Interviewer: A tryptophan on a strand stands out in this site on our target, a nuclear transport factor 2 family protein from Actinomadura. The target sequence is: MTTANKNLVQQALGELIGTGDVDAFGAFLRDDFVHHRPDATTSTKEEWLANVRAALVPLAGMQVEIEHVLADGDHVVMYSRRRLPDGGPEVAIVDILRVDGGLIAEAWEIIEPVARATANLSWWEPGEN

The starting design, a two-helix minibinder of 80 residues, is: SNEEERRMILEIIRNLLRASQEAYEEIERIYDSFMDRVASPEGGDISEEEIEAFEARMEAELEFLYAQIQFIERLLEELQ

Predicted complex (target, then binder):
């Protein structure tokens, strides 16, 4: 069960990370899939896939290093480090994914604040991103 | 093993909690430093629009970290 769940998650992410094929990635999600952001907001499957598709443009060339793929019961936990092209701080992200019926049913995202708690956060650039 | 992986999951999540708490405190220090500058003689070149944008950004960062801290604490309670 846990080995199959890890394989499912790795296959799904392989489609997205390796090819950028959002439709292929979406086939691994249940129709009633829900994504939870760290600010407690949620997205339906359609909303989440639209967000993923939109994010591929500004994140073009992002490097992803998967540090851990772990499982406990129906949940898979993936810890990855992500780097944007041309600089900026490395971002660590933990994704928790619940598998049900051989598909990903629910996901939670936690963003390690290394990138958000930068000592270089420029207060002299208010209103900037 | 399941038990080893469970222990690793808990450690990762606890480290994220600690990092989020530390980041919250760091943002508070950055906010305080900016407001000290606004109050200083050199702060006269910082416009009201810049001050408002900085405050909005800092408040958004603190709100995000606070929400994530609560989110992680709930996850840890459920995982033991």
């Amino acid at each position: 069960m846990t080995t199959a769940n890890k394989n499912l998650v790795q296959q799904a992410l392989g489609e997205l990370i390796g090819t950028g094929d959002v439709d292929a990635f979406g086939a691994f999600l249940r129709d009633d899939f829900v994504h939870h952001r760290p600010d407690a907001t949620t997205s339906t499957k359609e909303e989440w896939l639209a967000n993923v598709r939109a994010a591929l443009v500004p994140l073009a060339g992002m490097q992803v290093e998967i540090e851990h793929v772990l499982a406990d019961g129906d949940h898979v936990v993936m810890y990855s480090r992500r780097r944007l092209p041309d600089g900026g701080p490395e971002v660590a992200i933990v994704d928790i994914l619940r598998v049900d019926g051989g598909l990903i049913a629910e996901a939670w995202e936690i963003i390690e604040p290394v990138a958000r708690a930068t000592a270089n956060l420029s207060w002299w650039e208010p209103g900037e991103n | 093993s399941n038990e080893e992986e469970r222990r690793m999951i808990l450690e990762i999540i606890r480290n994220l909690l600690r990092a989020s708490q530390e980041a919250y405190e760091e943002i508070e220090r950055i906010y305080d430093s900016f407001m000290d500058r606004v109050a200083s003689p050199e702060g006269g070149d910082i416009s009201e629009e810049e001050i408002e944008a900085f405050e909005a950004r800092m408040e958004a960062e603190l709100e995000f970290l606070y929400a994530q801290i609560q989110f992680i604490e709930r996850l840890l309670e459920e995982l033991q």

Designer: Each variant is compared with the reference, the best design so far. All structures and binding effects are computed, not measured.

Interviewer: Is E5G/L65A likely to strengthen binding?

Designer: No, it probably weakens it greatly. Binder Glu5 forms a salt bridge with target Lys6 and rests against Leu70, while glycine only grazes that leucine. Binder Ala65 loses a faint contact with target Pro113, and the pose shifts. The lost bridge and glycine's flexibility may both contribute.

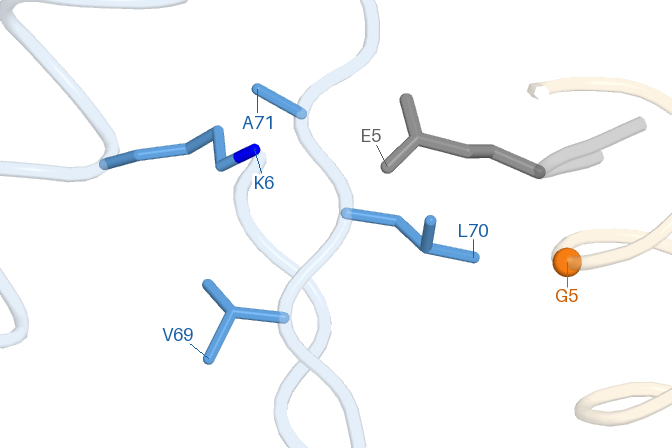
E5G beside target Lys6 and Leu70, with the old side chain gray, the new residue orange and target residues blue. These views use one predicted model apiece and draw its polar contacts as dashes; the discussion ignores those that don't recur across predictions.

Interviewer: Does the binder bind better with A67S/L79F?

Designer: Yes, it is predicted to, and this becomes the reference. Binder Ser67 touches target Asp39, as alanine did. Binder Leu79 had no stable partner, whereas phenylalanine reaches target His75 and Ile96. That added packing may help, though the substitutions come together.

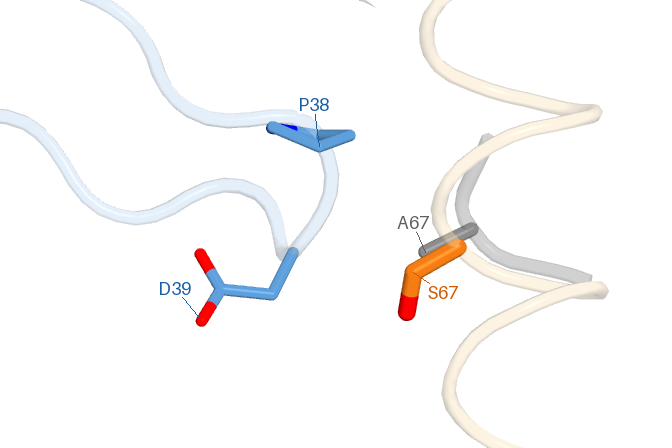
A67S beside target Pro38 and Asp39.

Interviewer: Would dropping E5P/L75Y mean missing a better binder?

Designer: No, predicted binding declines sharply. Binder Pro5 loses the bridge to target Lys6 and a hydrogen bond to the Ala71 backbone. Binder Leu75 contacts target Ile96, Trp108 and Ile110, but tyrosine keeps only Ile96, and the binder moves. Either change could be responsible.

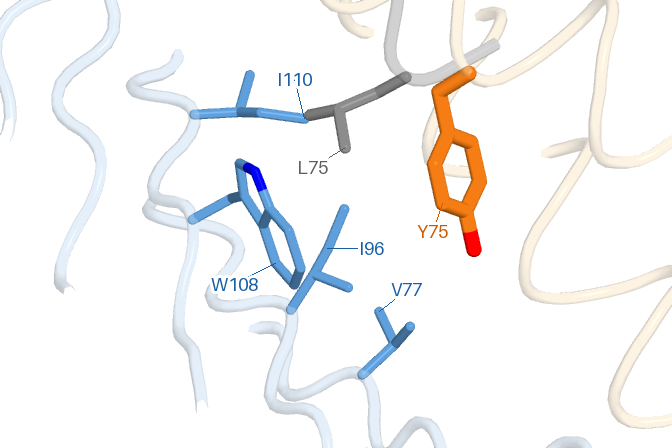
L75Y among target Val77, Ile96, Trp108 and Ile110.

Interviewer: Is F64W/I72H likely to tighten binding?

Designer: No, it is probably far weaker. In the reference, binder Phe64 lies against target Pro38, and binder Ile72 against target Ile110. The variant cannot be placed reliably, so contacts cannot explain the decline.

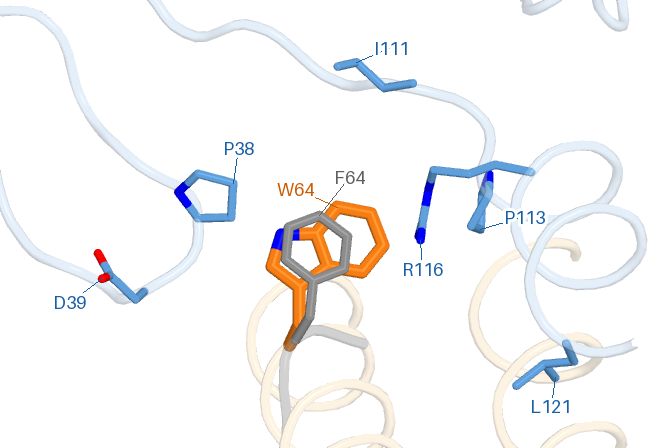
F64W with target Pro38, Asp39, Pro113 and Arg116.

Interviewer: Does M58Y/E61V bind better?

Designer: No, about the same in the prediction, so the reference stays. Neither original residue has a lasting contact. Both replacements reach target Leu121, and the valine also meets Trp124, but contacts with target Pro113 and Asp39 disappear elsewhere. Gains and losses may cancel.

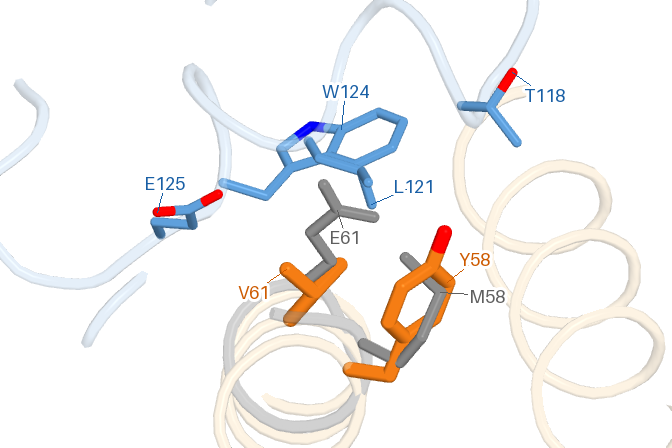
M58Y/E61V near target Leu121 and Trp124.

Interviewer: If I drop E61S/F79Y, do I miss an improvement?

Designer: No, modelled binding declines. Binder position 61 still has no steady partner. At binder position 79, tyrosine trades packing against target His75 and Ile96 for a hydrogen bond to Asp72. Its hydroxyl may draw the ring away from a more useful seat.

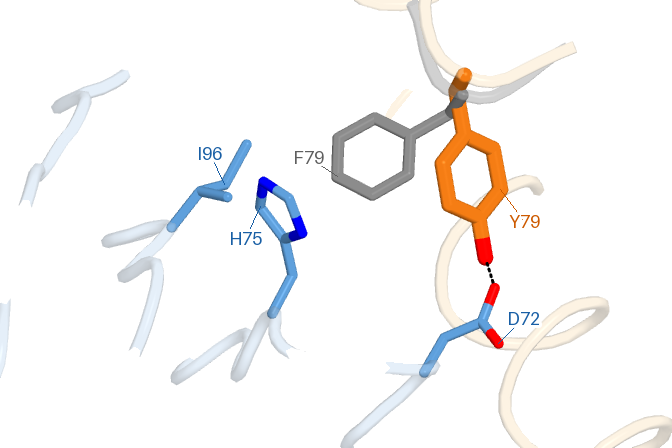
F79Y with target Asp72, His75 and Ile96.

Interviewer: Is Q68M/E78P likely to strengthen binding?

Designer: No, it is probably neutral and is not retained. Binder Met68 keeps target Pro38 and exchanges Ile110 for Pro113, losing hydrogen bonds to the target backbone at Pro38 and Ile111. Binder Pro78 meets target His75, where glutamate only brushed Trp108. Opposing effects could be hidden here.

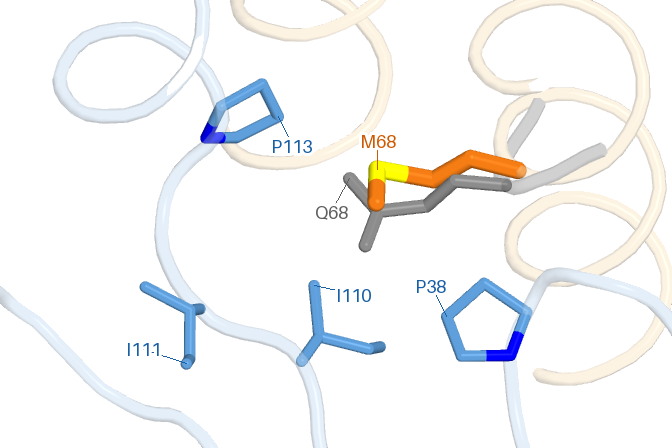
Q68M with target Pro38, Ile110, Ile111 and Pro113.

Interviewer: Does the binder do better with E78K?

Designer: Yes, predicted binding improves, making this the reference. In place of glutamate's glancing contact, binder Lys78 lies against target Trp108 and His75 and hydrogen-bonds to the histidine. Its long hydrocarbon stem and amino tip plausibly suit these rings.

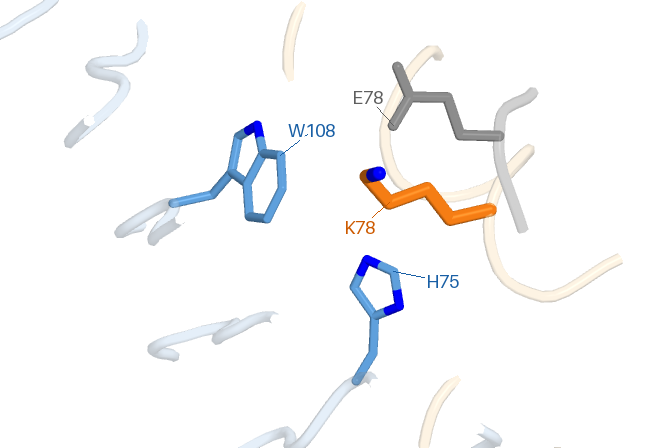
E78K beside target His75 and Trp108.

Interviewer: Would leaving out F54Y/K78Y cost us a better binder?

Designer: No, it is expected to bind worse. Binder position 54 moves from target Trp123 to Trp124. Binder Tyr78 still touches target His75 but loses the hydrogen bond and the Trp108 contact. That fits a preference for lysine, though F54Y may contribute.

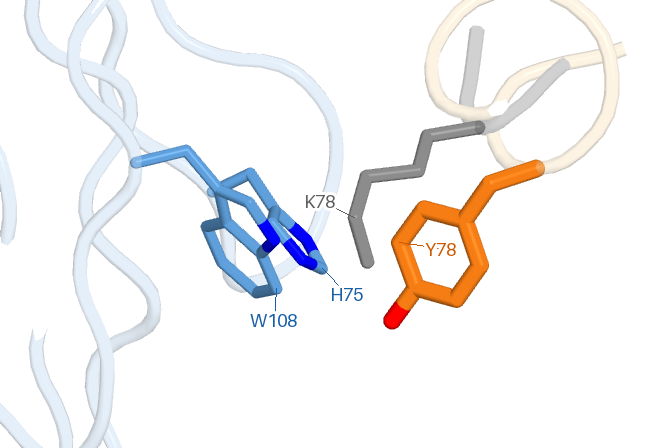
K78Y beside target His75 and Trp108.

Interviewer: Is Q68L/F71Q likely to improve binding?

Designer: No, it probably weakens it severely, and no dependable pose emerges. In the reference, binder Gln68 touches target Pro38, while binder Phe71 spans target His36, Arg37, Pro38, Trp108 and Ile110. Polar glutamine may be a poor replacement for that ring, but its effect is not isolated.

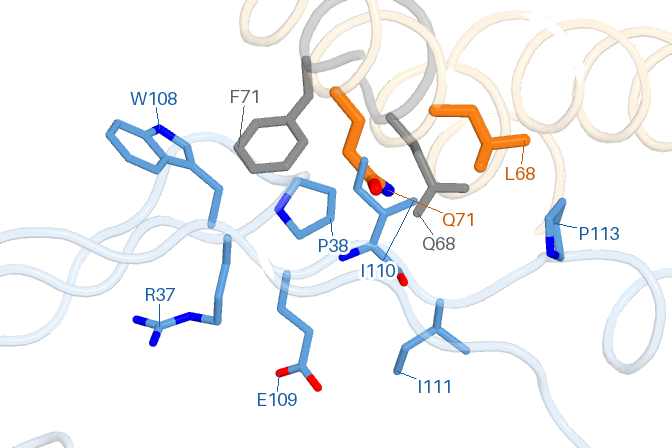
Q68L/F71Q laid onto the earlier design's pose, with target Arg37, Pro38, Trp108 and Ile110.

Interviewer: Does F71M bind better?

Designer: No, computed binding is about the same, so phenylalanine stays. Binder Met71 keeps only target Arg37 and Trp108, and binder Lys78 loses its hydrogen bond. A flexible hydrophobic side chain seems sufficient here, and that bond may be dispensable.

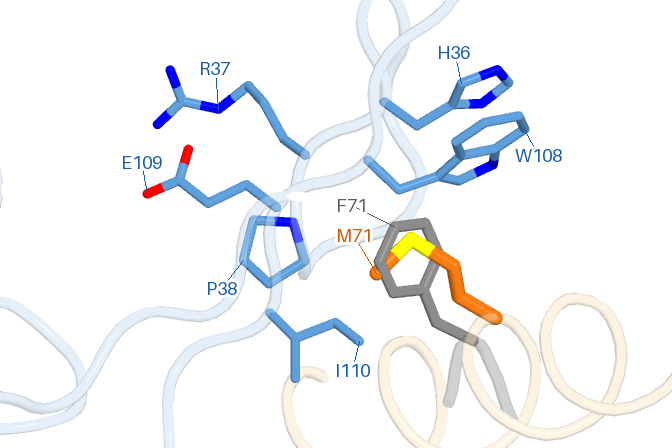
F71M among target His36, Arg37, Pro38 and Trp108.

Interviewer: Suppose I drop S20L. Am I missing a better binder?

Designer: No, predicted binding falls. Binder Ser20 skims target Pro113, and leucine makes fuller contact. Meanwhile, target Pro38 loses binder Phe64 and gains binder Ser67, so the added bulk may disturb packing on the other helix.

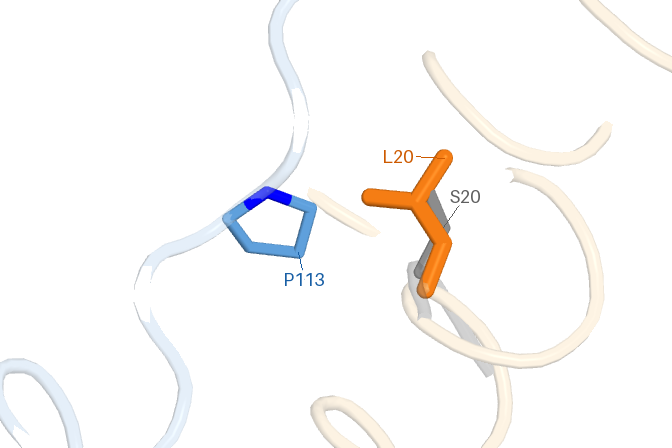
S20L beside target Pro113.

Interviewer: Is F79S likely to strengthen binding?

Designer: No, it probably weakens it greatly. Binder Phe79 contacts target Asp72, His75, Val77 and Ile96, and serine holds none of them. Binder Glu5, Arg6 and Met8 also lose contacts. This lone substitution suggests that the ring helps seat both helices.

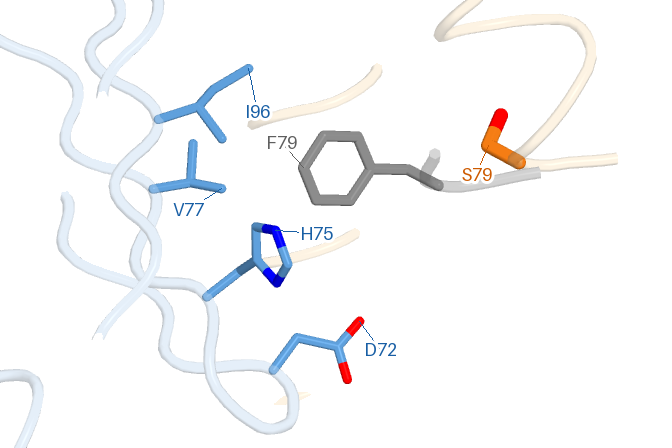
F79S among target Asp72, His75, Val77 and Ile96.

Interviewer: Does the binder bind better with L16Q/R57D?

Designer: Yes, in the prediction, and it becomes the reference. Binder Gln16 keeps leucine's contacts with target Val94 and Ile110 but loses Glu112. Binder Asp57 only grazes target Asn120, to which arginine hydrogen-bonded. Binder Ile12 gains target Val94, but the contacts do not clearly explain the improvement.

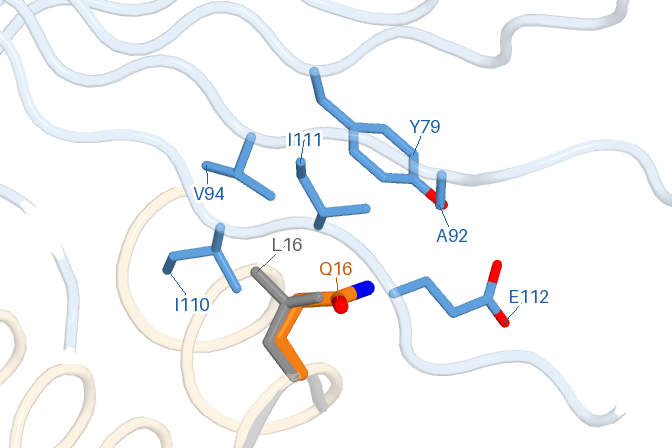
L16Q with target Val94, Ile110 and Glu112.

Interviewer: Would discarding M58V/F71W mean missing a gain?

Designer: No, modelled binding declines. Binder position 58 makes no steady contact either way. Binder Trp71 keeps phenylalanine's partners and adds a hydrogen bond to the backbone of target Glu109. The contacts leave the loss unexplained, though the larger ring or valine's low helix propensity might matter.

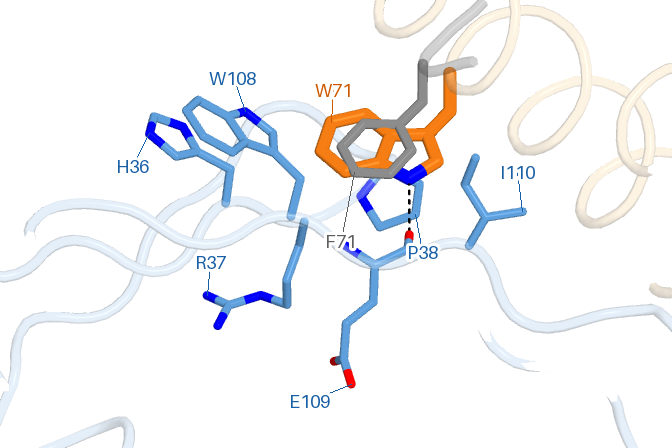
F71W with target His36, Arg37, Pro38, Trp108 and Glu109.

Interviewer: Is I9Y/Q16F likely to strengthen binding?

Designer: No, it probably weakens it. Binder Tyr9 keeps target Leu70 and Val77 but trades Ala71 for a hydrogen bond to Asp72. Binder Phe16 spreads beyond target Val94 and Ile110 to neighbours including Tyr79, Ala92 and Glu112. Binder Ile12, Leu65 and Phe79 each lose contact with a partner, perhaps through crowding.

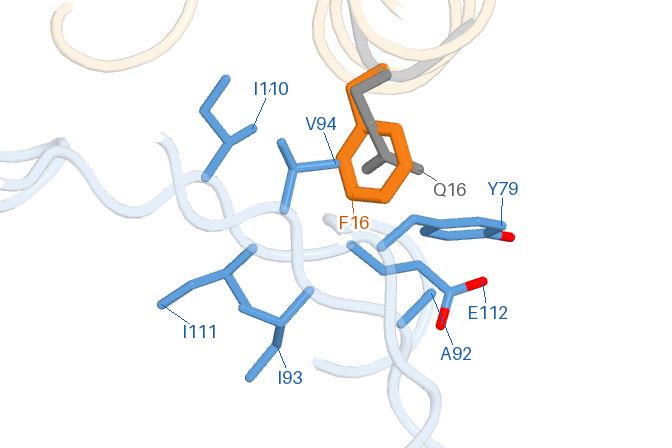
Q16F among target Tyr79, Ala92, Val94, Ile110 and Glu112.

Interviewer: Which design comes out best?

Designer: The one carrying L16Q/R57D/A67S/E78K/L79F, predicted to bind far better than the start, with a confidently modelled interface. Its sequence is: SNEEERRMILEIIRNQLRASQEAYEEIERIYDSFMDRVASPEGGDISEEEIEAFEADMEAELEFLYSQIQFIERLLEKFQ

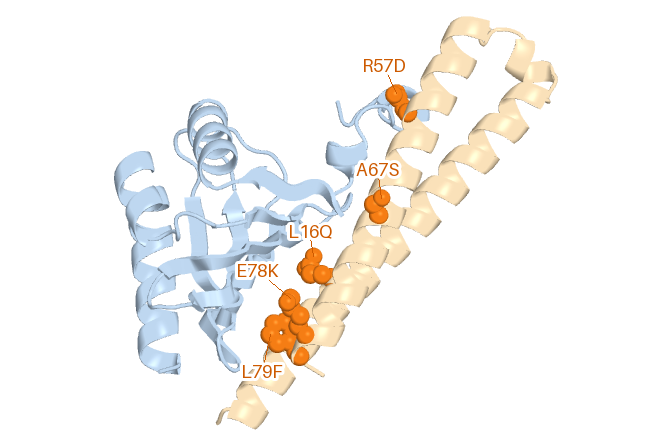
The whole final complex, with the target pale blue, the binder pale orange and side chains that differ from the start as orange spheres.

Interviewer: So what does this target want from a binder?

Designer: On the binder's second helix, the predictions favor phenylalanine at 79 against target His75, Val77 and Ile96, and lysine at 78 beside target His75 and Trp108. Binder position 71 takes phenylalanine or methionine, while aliphatic Ile72 and Leu75 cover target Ile110.

On the first helix, they favor Glu5 paired with target Lys6, and hydrophobic binder residues at 8, 9 and 12 along the target's strands. Binder Gln16 is favored together with Asp57 on the second helix. Binder Ile30, Phe34 and Arg37 cover the target's Leu121, Trp123 and Trp124, though no variant probes those binder positions.

The predictions argue against serine at binder position 79 and leucine at 20. Paired substitutions also caution against glycine or proline at 5, polar replacements at 71 and 72, and tyrosine at 75, 78 or 79. A bigger ring or an extra hydrogen bond does not by itself promise better predicted binding.